Researcher: The target is the lactose PTS family porter repressor LacR from Centipeda periodontii.

Target sequence: MYQQASLTYGKGIINLTRFAFPLFRQFVIIRCDEPIGNDIQSLKLIFFNGQGIWISGNVNDEKWFSSEFLFLLRKIYRILKQNRQFRSENCIPLLYYDPEGICVNSFIDEEATLWTLYNASKSRKYKVFSFSKPMDVYDVWSDKIIGEGIKQVKISIDAGEVTCLKLQGEE

Starting nanobody: QVQLQESGGGLVQPGGSLRLSCAASGSVSNILGMGWYRQAPGKQREPVAISTRRVGPIYAEPVKGRFTISRDNAQNKVYLQMNSLKPEDTAVYYCWLKRSNSGGGSWGQGTQVTVSS

The two are predicted to dock like this:
Amino acid sequence: MYQQASLTYGKGIINLTRFAFPLFRQFVIIRCDEPIGNDIQSLKLIFFNGQGIWISGNVNDEKWFSSEFLFLLRKIYRILKQNRQFRSENCIPLLYYDPEGICVNSFIDEEATLWTLYNASKSRKYKVFSFSKPMDVYDVWSDKIIGEGIKQVKISIDAGEVTCLKLQGEE
Amino acid sequence: QVQLQESGGGLVQPGGSLRLSCAASGSVSNILGMGWYRQAPGKQREPVAISTRRVGPIYAEPVKGRFTISRDNAQNKVYLQMNSLKPEDTAVYYCWLKRSNSGGGSWGQGTQVTVSS
């Protein structure tokens, strides 16, 4: 089940409707014949909100899309598809909220908790998150293990950028 | 089906305190997260304080150090103690509860908090 979501990222960073109705999978349609197709920041916010992407037409046609847009689109699409937590009904909007820094959404299933992170500010930001129990932490965005059995993680994100962490451990 | 009822809102002067209460009734098992969000006029709803199964209370940066979330498990209530209130805290405060595999979670009807001299 899906519906096309309206873009609201010019005034905010969160799509609360996506989180309020997680069983109605929202897809942003990427079309070669419409101008949304080179908006890098909208792609990052689509990813931050864990929204689906529906690709219509041939997105490999370079006259419609920049190389930078296509690279990011392919990366985001792969991560959204390969990580089942994005399709879980168990999600929490803005688990952590700093309007001048790092914001976090959480997507939870039986295997893992997935965090999408976005730096809403104009400068590089850091945040340390502490866990109630040891966690294995994997950086999905850079494909690197951050730590195993750690009780806290320090995250650094450049201005306007996104990242994604997968957290695993006993409940 | 969970019903959430907030109380404790009102008008308070800057620097004052309020304590919000949220009573949960109905099917309240398997809670993944519980807490408070707020929405000021013309703004997007934002979190205030959230407690989850894996992570203890997380506070939004604008309220950190001033607000405290607590829970009475025997009565299925959650509280938000709000101290050192500022005009920027003026909003409708919503209780929120998310149960495992229960769709998008439950919201209360909201309680108005107004901080004005």

Modeller: All structures and binding outcomes here are predictions, with no experiments behind them.

Researcher: Numbering sequentially along each chain, the first candidate combines T52V in CDR2 with N101G in CDR3. Thr52 grazes the target's Ile92 and Leu95, while Asn101 hydrogen-bonds to its Glu89 and Asn90. What happens?

Modeller: Predicted affinity rises sharply, and this becomes the current lead. The pose shifts: Val52 nestles against Ile92 and Leu95, Gly101 keeps a backbone bond to Asn90, and binder Val55 gains contacts with target Trp115 and Ser132. Replacing a hydroxyl with a methyl plausibly suits the hydrophobic patch, though neither change can be credited separately.

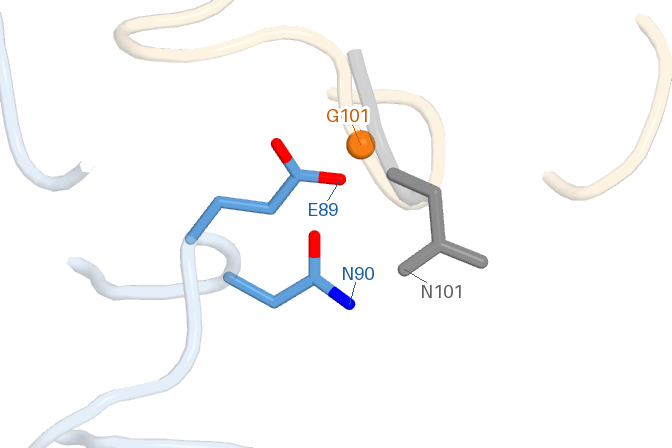
N101G beside target Glu89 and Asn90, with the old side chain gray, the new residue orange and target residues blue. These views use one predicted model apiece and draw its polar contacts as dashes; the description keeps to bonds found in a majority of the models.

Researcher: What about R54Y in CDR2? Arg54 forms a salt bridge with target Glu171 and a hydrogen bond to the target backbone at Glu110.

Modeller: It is predicted to impair binding severely, so Arg54 stays. No reliable pose emerges, but tyrosine lacks the positive charge that probably suits this acidic patch.

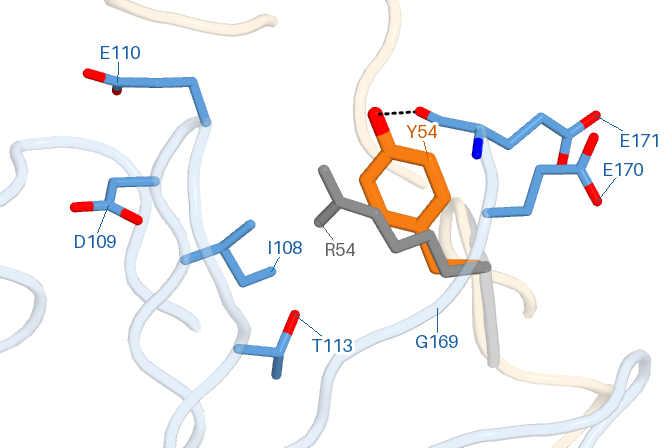
R54Y near target Asp109, Glu110 and Glu171.

Researcher: And G103T? Gly103, in CDR3, has no consistent contact with the target.

Modeller: This candidate is predicted to bind more tightly and becomes the current lead. Thr103 brushes target Ala20 and Pro22, and framework Gln44 gains a hydrogen bond to the backbone of target Thr8. With such light local contact, the benefit may come from restraining a flexible loop.

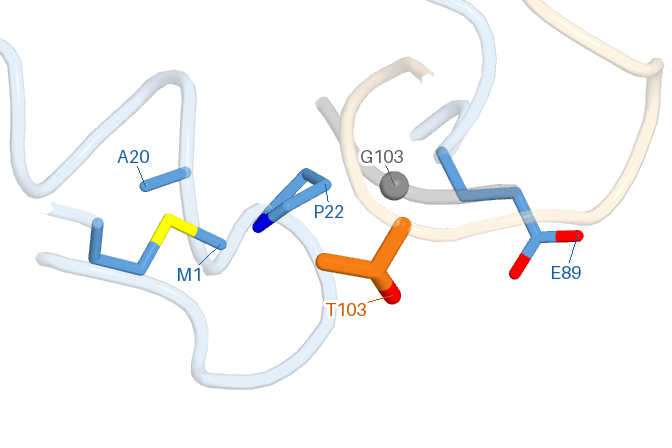
G103T with target Ala20, Pro22 and Glu89.

Researcher: Suppose V52T and T103G restore two starting residues. Val52 rests against target Ile92, and Thr103 skims target Ala20 and Pro22.

Modeller: Predicted affinity falls steeply, and neither is kept. Thr52 only grazes target Ile92 and Leu95, Gly103 makes marginal contacts, and binder Gln44 loses its bonds to target Thr8 and Gly10. Undoing G103T presumably costs something, and a hydroxyl in the hydrophobic patch may add to the loss.

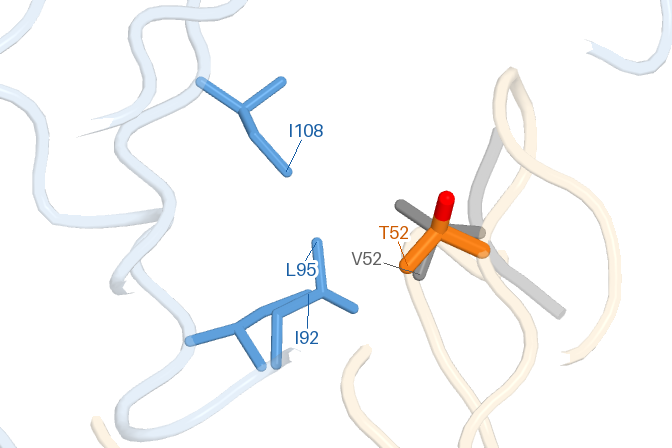
V52T among target Ile92, Leu95 and Ile108.

Researcher: Ile58 in CDR2 lies against the target's Leu95, Tyr96 and Trp115. How does I58N fare?

Modeller: It is predicted to bind far more weakly, so the current lead stands. Asn58 still meets Leu95 and Tyr96, even hydrogen-bonding to the latter, but loses Trp115. One polar bond apparently cannot replace a hydrophobic side chain covering these strand residues.

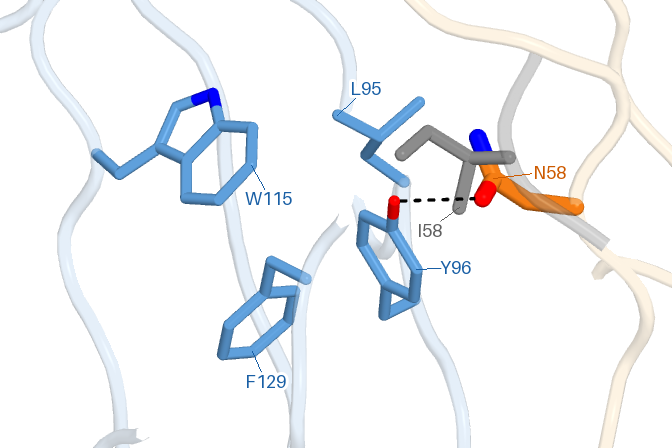
I58N with target Leu95, Tyr96, Trp115 and Phe129.

Researcher: Another candidate pairs I58R, at that same patch, with Y59L. Neighbouring Tyr59 has only slight contact with target Tyr96.

Modeller: The pair is predicted to diminish binding greatly and is dropped. The nanobody cannot be placed with confidence, so there are no new contacts to interpret. A long, charged arginine probably fits the hydrophobic surface poorly, although Y59L may contribute.

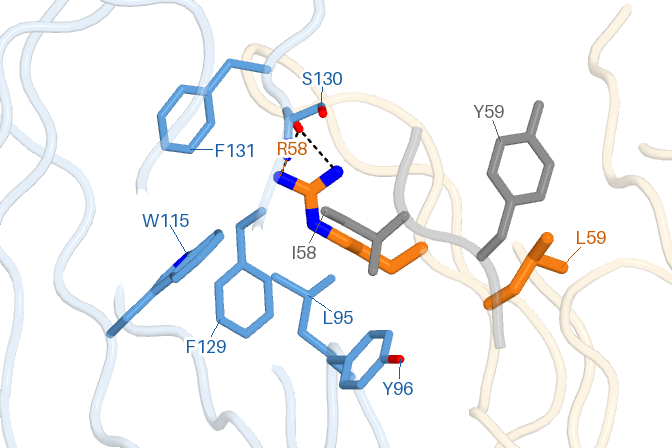
I58R and Y59L near target Leu95, Tyr96 and Trp115.

Researcher: What does R54Y do with Thr103 in place? Arg54 now bonds to the target backbone at both Asp109 and Glu110, and still pairs with Glu171.

Modeller: Again predicted affinity drops sharply, and arginine remains. Tyr54 leans on target Lys133 instead, while binder Val55 loses its packing with target Phe131 and its backbone pairing with Ser132. Giving up the acidic patch seems to unsettle the adjoining part of CDR2.

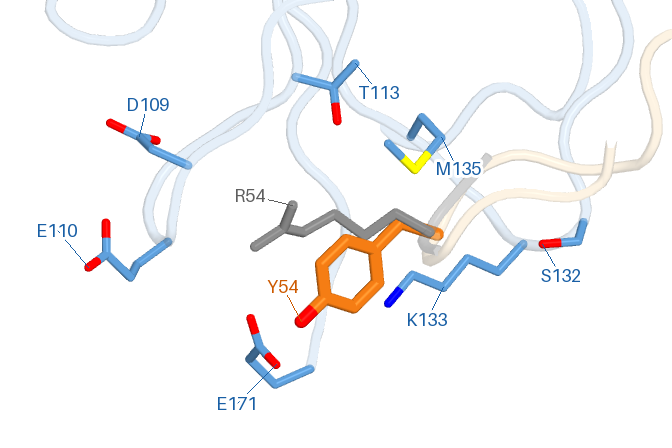
R54Y with target Asp109, Glu110, Lys133 and Glu171.

Researcher: Consider M34V in CDR1, where Met34 makes no stable contact with the target.

Modeller: The change is predicted to improve binding and joins the current lead. Val34 makes no stable contact either, so the interface does not explain the gain. A smaller, branched side chain might support the binding loops differently, but that is conjecture.

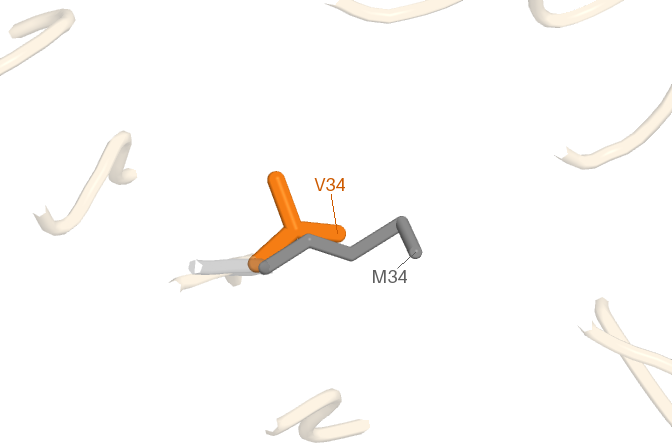
M34V, with no target residue close enough to draw.

Researcher: How about G33A in CDR1 with V55I in CDR2? Gly33 has no steady partner. Val55 sits against target Trp115 and Phe131, and its backbone bonds to target Ser132.

Modeller: Predicted binding is essentially unchanged, so neither is adopted. Ala33 just reaches target Ile92. Ile55 keeps the backbone pairing with Ser132 but loses the aromatic contacts, and binder Arg53 loses its salt bridge to target Glu171. The contacts do not show why those losses cost so little.

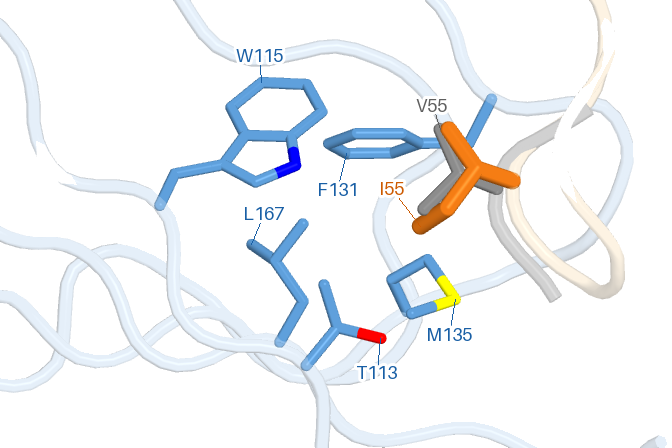
V55I near target Trp115, Phe131 and Leu167.

Researcher: In CDR3, Lys98 rests against target Asn90. What follows from K98N?

Modeller: Much weaker binding is predicted, and Lys98 is retained. Asn98 still touches Asn90, but binder Ser100 loses its hydrogen bond to that residue, and binder Arg54 and Val55 each lose a bond too. Lysine's length, or its charge near target Glu89, may help position CDR3.

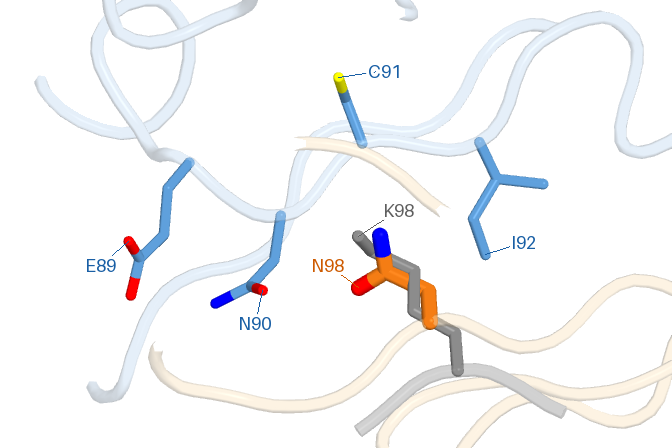
K98N beside target Glu89, Asn90, Cys91 and Ile92.

Researcher: Take I50V with V55I, both in CDR2. Ile50 contacts target Leu95, and Val55 meets target Trp115, Phe131 and Ser132.

Modeller: Together they are predicted to impair binding, leaving the current lead in place. Val50 still touches Leu95, and Ile55 keeps all three partners and adds target Leu167, while binder Arg54 loses its bond to target Glu110. Since V55I is tolerated alongside G33A, a looser fit from the shorter Val50 is the likelier cause, though this pair does not isolate it.

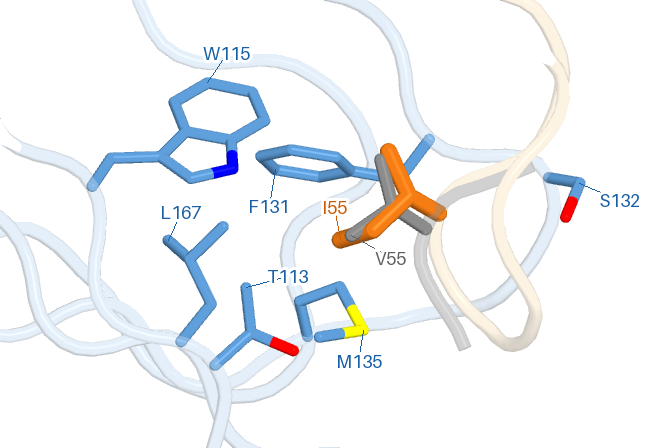
V55I with target Trp115, Phe131, Ser132 and Leu167.

Researcher: And R54Y now that Val34 is present? Arg54 still engages target Asp109, Glu110 and Glu171.

Modeller: Predicted affinity falls, and the change is set aside. Tyr54 lies against target Lys133, Met135 and Glu171, with a backbone bond to Ser132, but the salt bridges from binder positions 53 and 54 both disappear. Added packing seems a poor substitute for complementary charge.

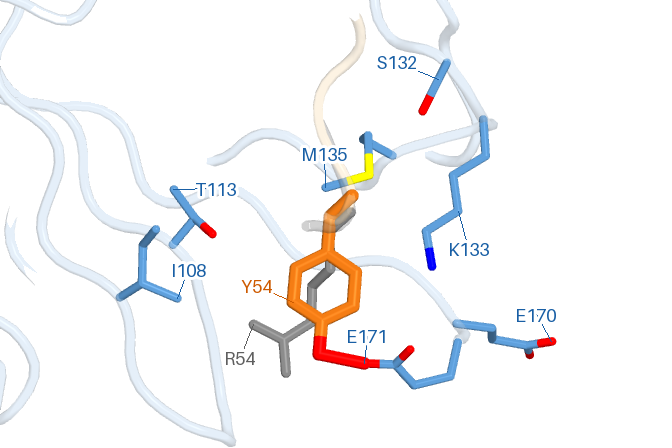
R54Y among target Ser132, Lys133, Met135 and Glu171.

Researcher: What does G33A do alone, given that Gly33 has no regular target contact?

Modeller: Predicted affinity holds about level, and glycine stays. Ala33 grazes target Ile92, while binder Val55 loses contact with target Trp115. There appears to be room for a methyl but little reward, which also suggests that V55I is roughly neutral when paired with it.

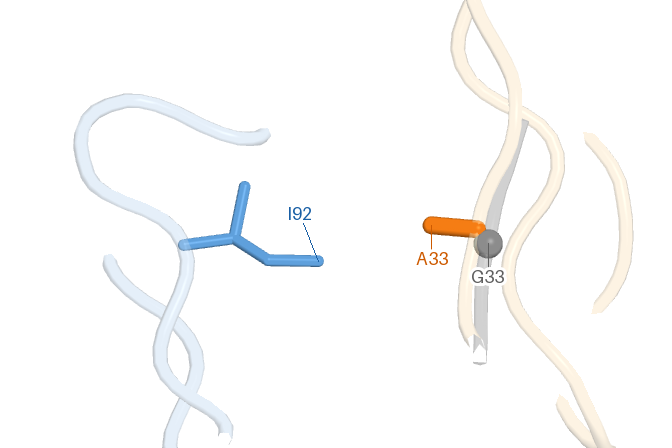
G33A next to target Ile92.

Researcher: Ser102 in CDR3 lightly touches target Glu89 and Asn90. What about S102V?

Modeller: It is predicted to bind about as well as the current lead and is not taken up. Val102 hydrogen-bonds to Glu89 through its backbone. That requires no particular side chain, which may explain the indifference.

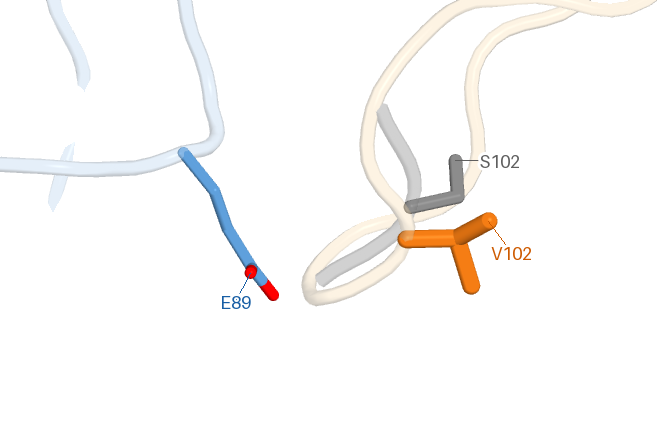
S102V beside target Glu89.

Researcher: How does Y59L fare by itself? Tyr59, in CDR2, only skims target Tyr96.

Modeller: This change is predicted to diminish binding, so tyrosine is kept. Leu59 skims Tyr96 too, while binder Ile58 gains contact with target Phe129 and binder Arg54 loses its bond to target Asp109. Direct contacts explain little; the aromatic ring may help support the shape of CDR2.

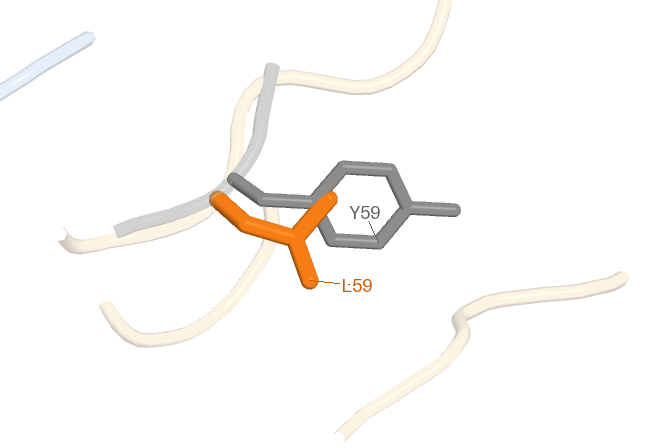
Y59L, with no target residue near enough to show.

Researcher: Arg53 in CDR2 forms a salt bridge with target Glu171. What is the effect of R53D?

Modeller: The candidate is predicted to bind more weakly and is passed over. Asp53 finds no lasting partner, and binder Arg54 loses its bond to target Glu110. Reversing the charge removes an attraction and probably adds repulsion from the acidic patch.

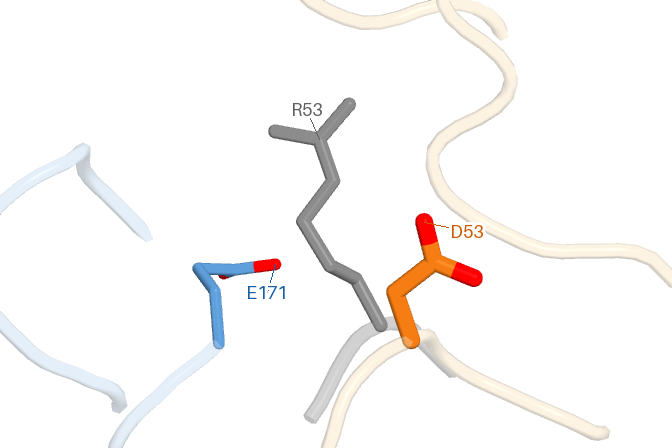
R53D with target Glu171.

Researcher: What about S100R with T103V in CDR3? Ser100 hydrogen-bonds to target Asn90, and Thr103 brushes target Ala20, Pro22 and Glu89.

Modeller: Predicted affinity declines, so neither is carried forward. Arg100 only grazes Asn90, Val103 stays lightly against Ala20 and Pro22, and binder Arg54 loses both bonds to the target backbone. Each change removes a hydroxyl, and the lost Asn90 bond may matter, but their effects cannot be separated.

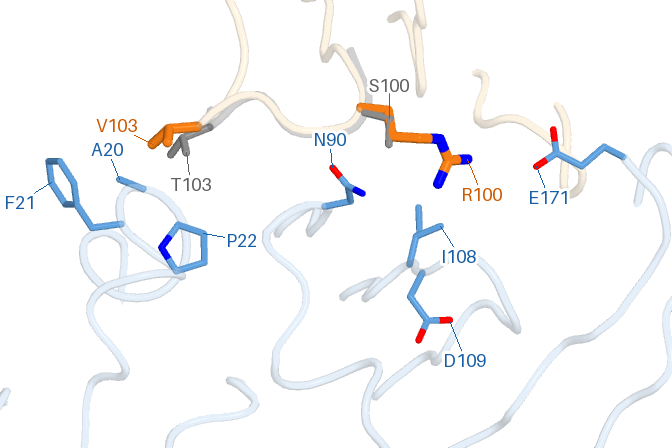
S100R and T103V with target Ala20, Pro22 and Asn90.

Researcher: Which design is best overall?

Modeller: The current lead, carrying M34V, T52V, N101G and G103T. It is predicted to bind far more tightly than the starting nanobody, with a confidently modelled interface.

Final sequence: QVQLQESGGGLVQPGGSLRLSCAASGSVSNILGVGWYRQAPGKQREPVAISVRRVGPIYAEPVKGRFTISRDNAQNKVYLQMNSLKPEDTAVYYCWLKRSGSTGGSWGQGTQVTVSS

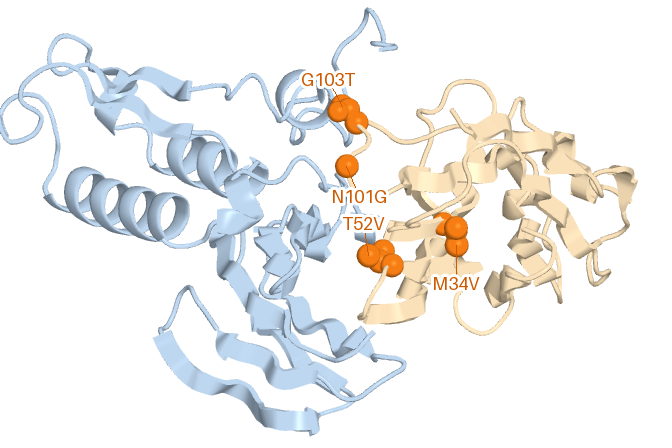
The whole final complex, with the target pale blue, the binder pale orange and side chains that differ from the start as orange spheres.

Researcher: What does this target want from a binder?

Modeller: The predictions favor a hydrophobic centre, with binder Ile50, Val52, Val55, Ile58 and Trp96 covering target Ile92, Leu95, Tyr96, Trp115 and Phe131. Beside it they favor positive charge: binder Arg53 and Arg54 pair with target Glu171, and Arg54 also bonds to the target backbone at Asp109 and Glu110.

In CDR3, the preferred arrangement has Lys98, Ser100 and Gly101 around target Asn90, and threonine over glycine at 103. From the framework, Gln44 bonds to the target backbone at Thr8 and Gly10, and Glu61 engages target Tyr96 and Lys127, though no candidate varies either position. Binder Val34 and Tyr59 are favored despite little direct contact, while the modest changes at 33 and 102 make little difference.

The predictions argue against polar or charged residues in the hydrophobic centre, removing the positive charges at binder positions 53, 54 and 98, and assuming that an extra contact makes up for either.